Target, a Lactococcin 972 family bacteriocin from Staphylococcus: MISRFYCATSLVSAESIHAEGGIWNYGVGSKYVWSYYSHNEKYHTSTAIGRYRSESGSTKPGVEAQASAEKRWWWHNEAYYSVL

Starting antibody Fv (heavy chain HC, light chain LC, each numbered sequentially): VH: DVQLQESGPSLVKPSQTLSLTCSVTGDSVSRGDWSWIRKFPGNRLEYMGYVLDELRIYYNPSLKSRISITRDTSKNQYYLDLNSVTTEDTATYYCANPEGGYWGQGTLVTVSA VL: DIVLTQSPATLSVTPGNSVSLSCRASQSVGSYLHWYQQKSHESPRLLIKFASERLSGIPSRFSGSGSGTDFTLSINSVETEDFGMYFCQQISSSNPTFGGGTKLEIK

Computed backbone of the complex, before any changes:
Amino acid sequence: MISRFYCATSLVSAESIHAEGGIWNYGVGSKYVWSYYSHNEKYHTSTAIGRYRSESGSTKPGVEAQASAEKRWWWHNEAYYSVL
Amino acid sequence: DVQLQESGPSLVKPSQTLSLTCSVTGDSVSRGDWSWIRKFPGNRLEYMGYVLDELRIYYNPSLKSRISITRDTSKNQYYLDLNSVTTEDTATYYCANPEGGYWGQGTLVTVSA
Amino acid sequence: DIVLTQSPATLSVTPGNSVSLSCRASQSVGSYLHWYQQKSHESPRLLIKFASERLSGIPSRFSGSGSGTDFTLSINSVETEDFGMYFCQQISSSNPTFGGGTKLEIK
Repeated sequence: MISRFYCATSLVSAESIHAEGGIWNYGVGSKYVWSYYSHNEKYHTSTAIGRYRSESGSTKPGVEAQASAEKRWWWHNEAYYSVL
Repeated sequence: DVQLQESGPSLVKPSQTLSLTCSVTGDSVSRGDWSWIRKFPGNRLEYMGYVLDELRIYYNPSLKSRISITRDTSKNQYYLDLNSVTTEDTATYYCANPEGGYWGQGTLVTVSA
Repeated sequence: DIVLTQSPATLSVTPGNSVSLSCRASQSVGSYLHWYQQKSHESPRLLIKFASERLSGIPSRFSGSGSGTDFTLSINSVETEDFGMYFCQQISSSNPTFGGGTKLEIK
């Protein structure tokens, strides 16, 4: 399952939530958009899209998937996670 | 210095596919958002879509059934295909990287029988 | 979609005078609004991002203000090189849209 977070440009924004049995930390800062996701039971991924797409790749249970990219102003910056 | 140049036909018949190429020099199409924007007679602008990479492409919903934007990083080009055109698709077409402030000069495409 | 309504459609001004161009959004866009200039035979050029942030190299006579639904581009002491079309664009929604434009012309 892929869940999507979508954040427009400017102002610092950070969230930490429980999602699909794991913990999702994501946000947009002064330079970067990031997506960090951990799950203790299932393989998982994270993705951040700003000026480019950054992917963690398949990440084993107990390890935090991490992705970040330089933010863009022209378009929305985006954060995603998935549980495999 | 970054330059974008549109190329393709200036006249397309109704029901055909409009196909344009944007050639990029001074930067790589493998990074950033590479956009198509059009300007209609009467000066209305429409954002058509962008390609970031093969897994992240955006299309304007009004065009989604007819539009394809692709890239070829080996040629440093990206492309617009717009299917089933009508005379209402007559416009000046721009390729652009808005984040970097780079625009092509624009190419007028007329759709006429 | 979010509709941006620019007014007036045409604005005639004598060089040296000041003008204000309006852009109104059909729903709030926060500060996610950009202003473009397009002179004859040129591609669009970004002037102001995020309602009020002037880009490097843009003359200080250009300024932007507003938030939510009501936005203004101001040009103090218009110069002959400023004539042309001005467009607003919102990037708040998943489908960015442009306004219909204001033509700035010599009076």

All structures, and every judgement of whether binding rose, fell or held, were computed rather than measured.

## Round 1: LC A51V

LC Ala51, in CDR-L2, had no steady contact with the target. With valine in its place the modelled interface improved, and the variant became the running best.

LC Val51 made no steady contact either. Elsewhere, HC Asp33 gained packing against target Arg72 and Trp74, and LC Phe50 against target Ser10, while LC Tyr32 lost a hydrogen bond to the target Thr9 backbone. The branched side chain may have acted indirectly, by adjusting its loop.

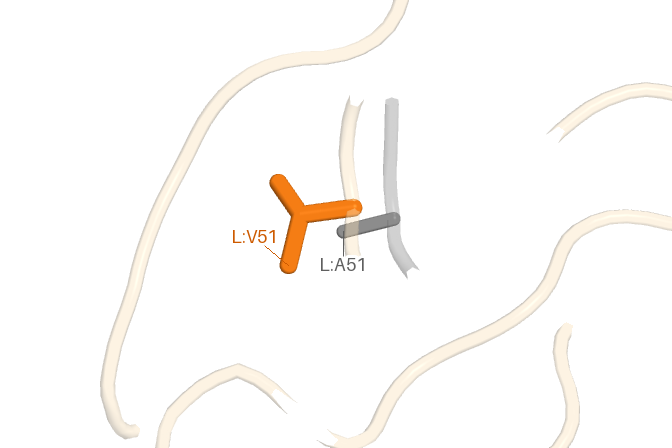
LC A51V, with the old side chain gray and the new one orange; target residues, blue in other close-ups, are too distant to be drawn. Only one of the repeated predictions is pictured each time, with dashes for its possible hydrogen bonds; the description keeps to bonds found in a majority of the models.

## Round 2: HC D53F + G100D + G101H + LC G30S

HC Asp53, in CDR-H2, formed a salt bridge with target Arg53, while the three glycines had no steady contacts. The variant was expected to be a stronger binder, and all four replacements were carried forward.

The pose shifted. HC Phe53 lay against target Ile49, Arg51, Tyr52, Arg53 and Arg72. In CDR-H3, HC Asp100 paired with target Arg51 and HC His101 met target Trp73, whereas LC Ser30 found no partner. HC Leu52 also gained contact with target Trp74 and Trp75. An aromatic ring suits the flat faces of arginine and tyrosine, which may have helped, but no replacement could be credited alone.

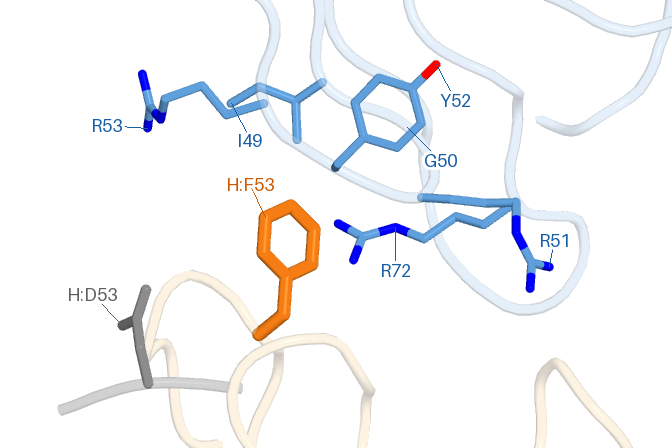
HC D53F with target Ile49 to Arg53 and Arg72, the old binder laid onto the new pose.

## Round 3: HC F53L + E99S + H101R + LC I91T

HC Phe53 covered the patch around target Tyr52. HC Glu99, in CDR-H3, paired with target Arg51, lay along Arg72 to Trp74 and hydrogen-bonded to the Trp73 and Trp74 backbone. HC His101 touched target Trp73, and LC Ile91 both tryptophans. The modelled interface deteriorated sharply, and the running best stood.

HC Ser99 made only a hydrogen bond to target Trp74. HC Leu53 lost target Ile49 and Arg72, and neither HC Arg101 nor LC Thr91 held target Trp73. Loss of the glutamate's network was a plausible contributor, though it was not isolated.

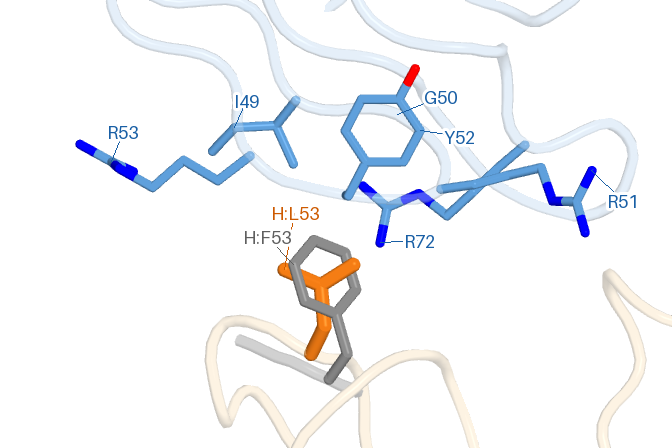
HC F53L with target Ile49 to Arg53 and Arg72.

## Round 4: LC S92R

LC Ser92, in CDR-L3, had no lasting target contact. Predicted binding was essentially unchanged, and the replacement was not kept. Arginine also found no partner, which probably explained why its length and charge mattered little.

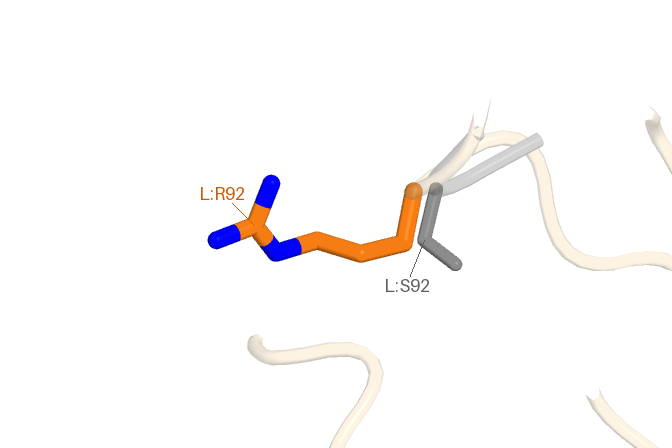
LC S92R, with no target residue close enough to be drawn.

## Round 5: HC F53N + P98H + E99R + D100E

HC Phe53 covered the target Tyr52 patch and HC Pro98 rested on target Trp74. HC Glu99 and Asp100 both paired with target Arg51, the former also holding the tryptophan loop's backbone. This variant was expected to be a much weaker binder and was discarded.

It could not be placed reliably on the target, so its contacts were unknown. An arginine facing target Arg51 and Arg72 may have turned attraction into repulsion, although the other replacements could have contributed.

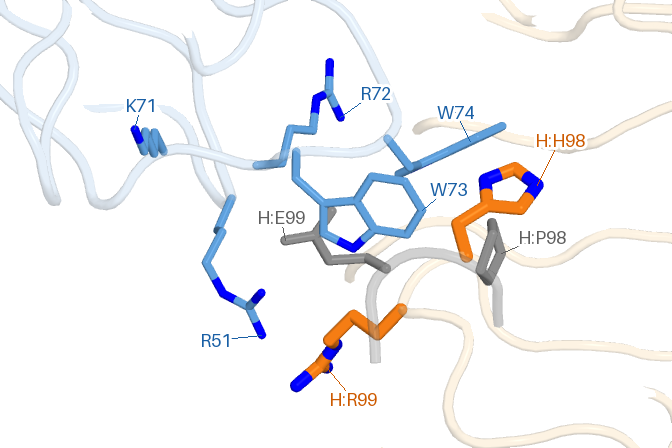
HC E99R + P98H with target Arg51 and Lys71 to Trp74, the variant laid onto the earlier design's pose.

## Round 6: HC E54D

HC Glu54, in CDR-H2, formed a salt bridge with target Arg72 but also sat near the like charge of target Glu78. Shortening it improved the modelled interface, giving a new running best.

HC Asp54 had neither interaction and only grazed target Ile49. HC Glu99 gained packing against target Arg51, while HC Phe53 lost target Arg72. Relief of repulsion may have outweighed the lost salt bridge.

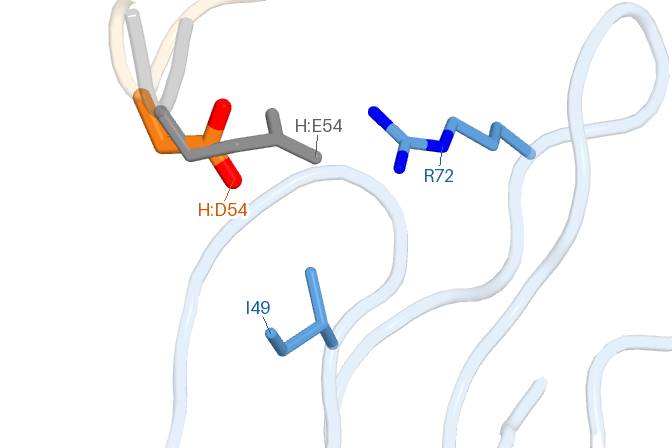
HC E54D with target Ile49 and Arg72.

## Round 7: LC S93T

LC Ser93, in CDR-L3, made no steady contact in the running best. The modelled interface held level, and serine was retained. Threonine likewise did not engage the target, and a new contact between HC Arg56 and target Trp75 brought no evident benefit.

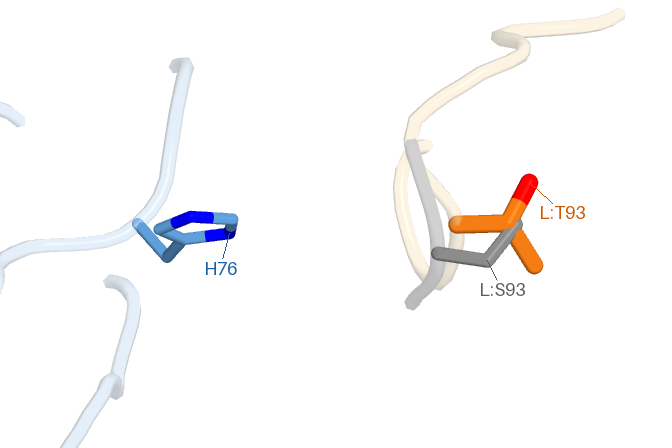
LC S93T with target His76.

## Round 8: HC Y50S

HC Tyr50, in CDR-H2, lay against target Trp74 and Trp75 and hydrogen-bonded to the latter. The serine variant was expected to be a weaker binder and was dropped.

HC Ser50 only brushed target Trp74, and HC Asp33 and Leu52 lost their hold on that residue. HC Ser35 and Tyr47 picked up tryptophan contacts, but these apparently could not replace the broad ring and its hydrogen bond.

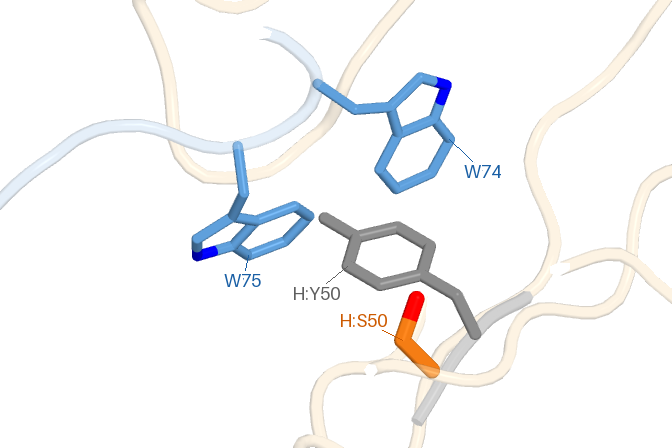
HC Y50S with target Trp74 and Trp75.

## Round 9: HC F53I + LC H34F + F50M + S93F

HC Phe53 touched target Ile49 and Arg51 to Arg53. LC His34 and Phe50 both met target Trp73, the latter also reaching Ser10, and LC Ser93 was unengaged. A large deterioration of the modelled interface followed, and nothing was kept.

HC Ile53 retained only target Arg51. LC Met50 still met target Trp73, but LC Phe34 scarcely did, and HC His101 and a backbone hydrogen bond from HC Glu99 no longer held it. LC Phe93 reached target Tyr6 and His76. Thinner packing at two sites probably outweighed that gain.

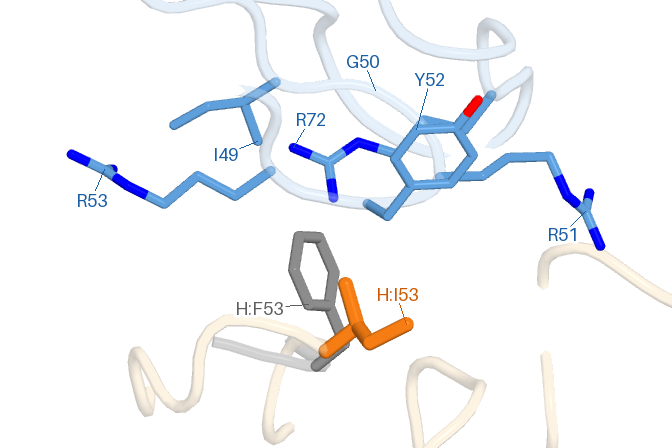
HC F53I with target Ile49 to Arg53 and Arg72.

## Round 10: HC L52Y + P98I + E99Y + LC I91A

All four original residues touched target Trp74. HC Leu52 also met target Trp75, and HC Glu99 supplied its salt bridge and backbone hydrogen bonds. A far weaker binder was expected, so the running best remained.

In a shifted pose, HC Tyr99 lay against target Arg51 and Trp74 without those polar bonds, and HC Tyr52 moved to target Arg51 and Tyr52. HC Ile98 and LC Ala91 still contacted the tryptophans, while HC Asp33 switched from target Arg72 to Arg51. The new contacts seemingly could not compensate for the disrupted polar network.

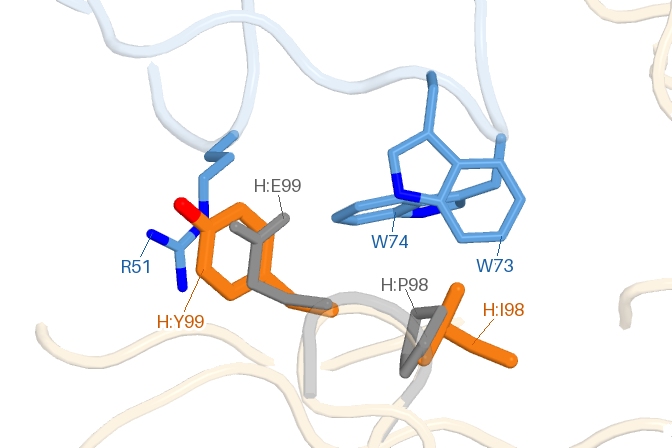
HC E99Y + P98I with target Arg51, Trp73 and Trp74, the old binder laid onto the new pose.

## Round 11: LC Y32W

LC Tyr32, in CDR-L1, rested on target Leu11. The modelled interface neither improved nor deteriorated appreciably, and tyrosine stayed. The larger ring met target Trp75 instead, perhaps an even trade, and HC Glu99 lost its packing against target Arg51.

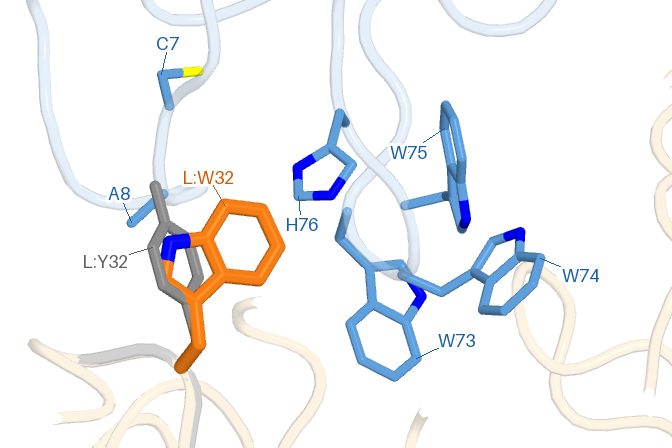
LC Y32W with target Cys7, Ala8 and Trp73 to His76, the old binder laid onto the new pose.

## Round 12: HC E99D

HC Glu99, which linked target Arg51 to the Arg72 to Trp74 stretch, was shortened by one methylene group. The modelled interface deteriorated, and glutamate was retained.

HC Asp99 kept the salt bridge and backbone hydrogen bonds and added a hydrogen bond to target Trp73, but no longer packed against target Arg51 or Trp73. Since the charge was preserved, this single replacement suggested that reach and packing mattered here.

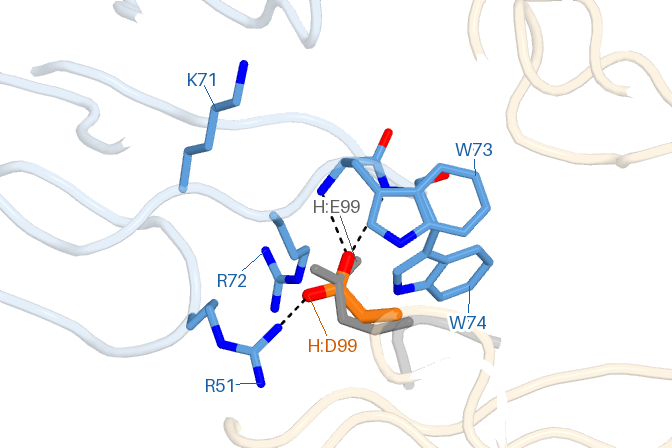
HC E99D with target Arg51 and Lys71 to Trp74.

## Round 13: HC R31E

HC Arg31, in CDR-H1, made only glancing contact with target Arg51. The variant was expected to bind about equally well and was not adopted. Glutamate remained just as marginal, probably too peripheral to benefit from the opposite charge.

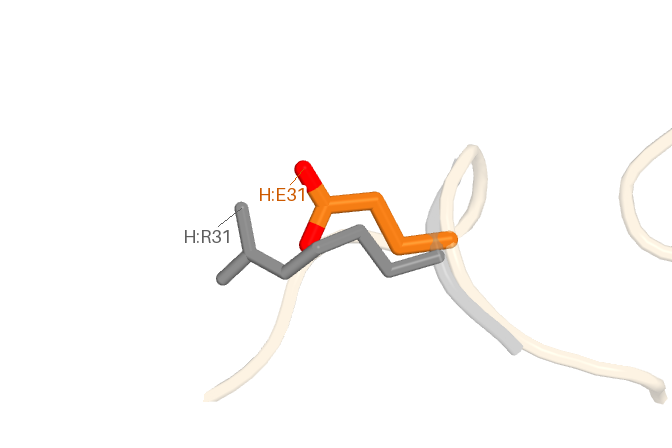
HC R31E, with no target residue near enough to be drawn.

## Round 14: LC Y32F

This replacement removed the hydroxyl from LC Tyr32, the neighbour of target Leu11. Predicted binding held steady, leaving the running best in place. LC Phe32 met target Thr9, and HC Glu99 again lost packing against target Arg51. Together with round 11, this suggested that the position accepted different aromatic rings.

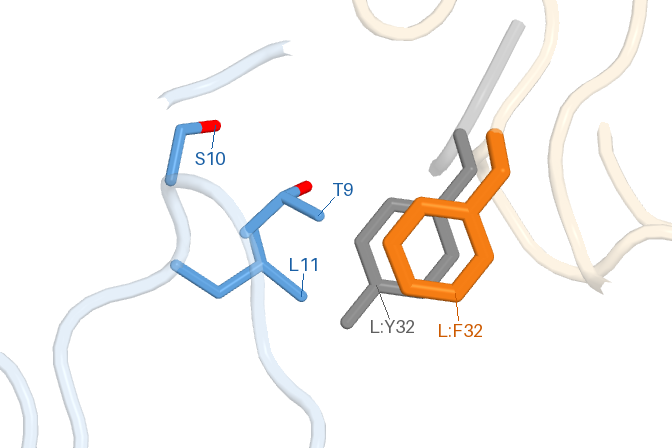
LC Y32F with target Thr9, Ser10 and Leu11.

## Round 15: HC H101E

HC His101 lay against target Trp73. With glutamate the modelled interface was about as good, and histidine stayed. HC Glu101 hardly reached the tryptophan, implying that this particular contact contributed little.

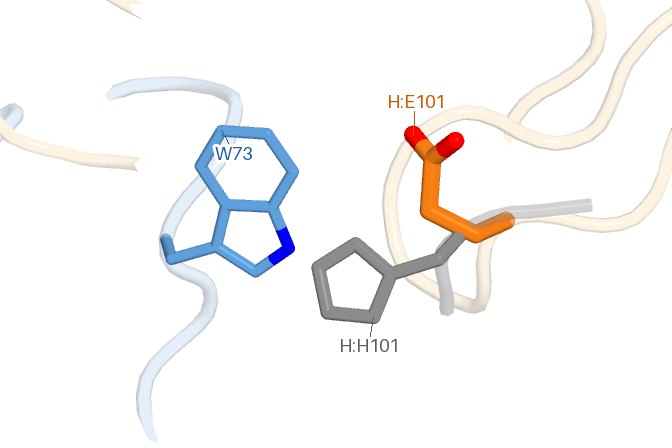
HC H101E with target Trp73.

## Round 16: HC S35Y + Y50F + Y58N + LC Y32F

HC Ser35 grazed target Trp74, HC Tyr50 held target Trp74 and Trp75, HC Tyr58 met target Trp75, and LC Tyr32 touched target Leu11. The combination was expected to be a much weaker binder and was rejected.

HC Tyr35 now pressed against target Trp74, while HC Asp33, Phe50 and Leu52 lost contact with it. HC Phe50 and Asn58 still touched target Trp75, but the hydrogen bond from HC position 50 was gone. LC Phe32, neutral on its own, lay along target Thr9 to Leu11. The HC replacements were thus the likelier cause, perhaps by unseating target Trp74.

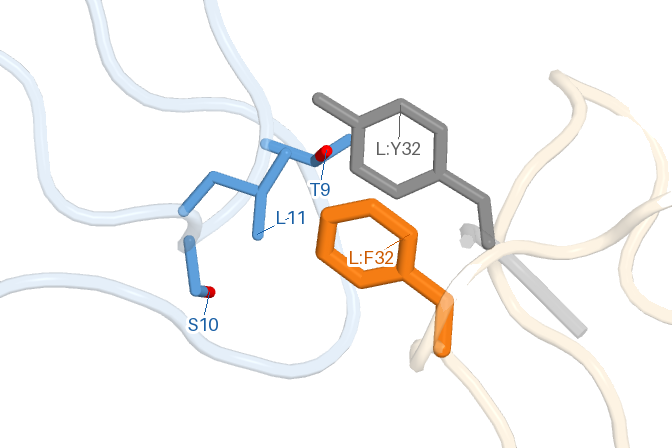
LC Y32F with target Thr9 to Leu11.

## The final design and what the predictions favored

The best design overall came from round 6 and carried HC D53F + E54D + G100D + G101H + LC G30S + A51V. It was expected to be a much stronger binder than the start, and its interface was modelled with confidence.

Final sequence: VH: DVQLQESGPSLVKPSQTLSLTCSVTGDSVSRGDWSWIRKFPGNRLEYMGYVLFDLRIYYNPSLKSRISITRDTSKNQYYLDLNSVTTEDTATYYCANPEDHYWGQGTLVTVSA VL: DIVLTQSPATLSVTPGNSVSLSCRASQSVSSYLHWYQQKSHESPRLLIKFVSERLSGIPSRFSGSGSGTDFTLSINSVETEDFGMYFCQQISSSNPTFGGGTKLEIK

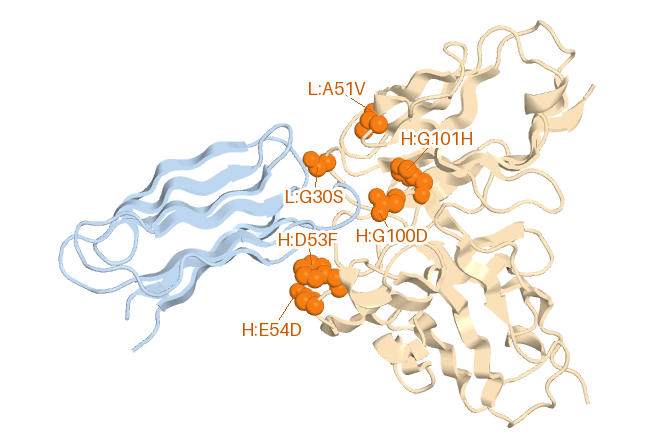
The final complex, with the target pale blue, the binder pale orange and side chains that differ from the start as orange spheres.

The predictions favored enclosing target Trp73 to Trp75 with rings and aliphatic side chains. HC Tyr50, Leu52, Tyr58 and Pro98 and LC Ile91 surrounded target Trp74 and Trp75, while LC His34, Leu46, Lys49 and Phe50 lined target Trp73. Acids matched the adjacent arginines, with HC Asp33 on target Arg72 and HC Glu99 and Asp100 on target Arg51.

Single replacements supported glutamate at HC 99, tyrosine at HC 50, the shorter acid at HC 54 near target Glu78, and valine at LC 51. Phenylalanine appeared to suit HC 53, although it was only varied in combinations. The predictions disfavored shortening HC Glu99, removing the HC Tyr50 ring and combinations that disturbed the packing around the tryptophans. The single replacements tried at HC 31 and 101 and LC 32, 92 and 93 made little difference.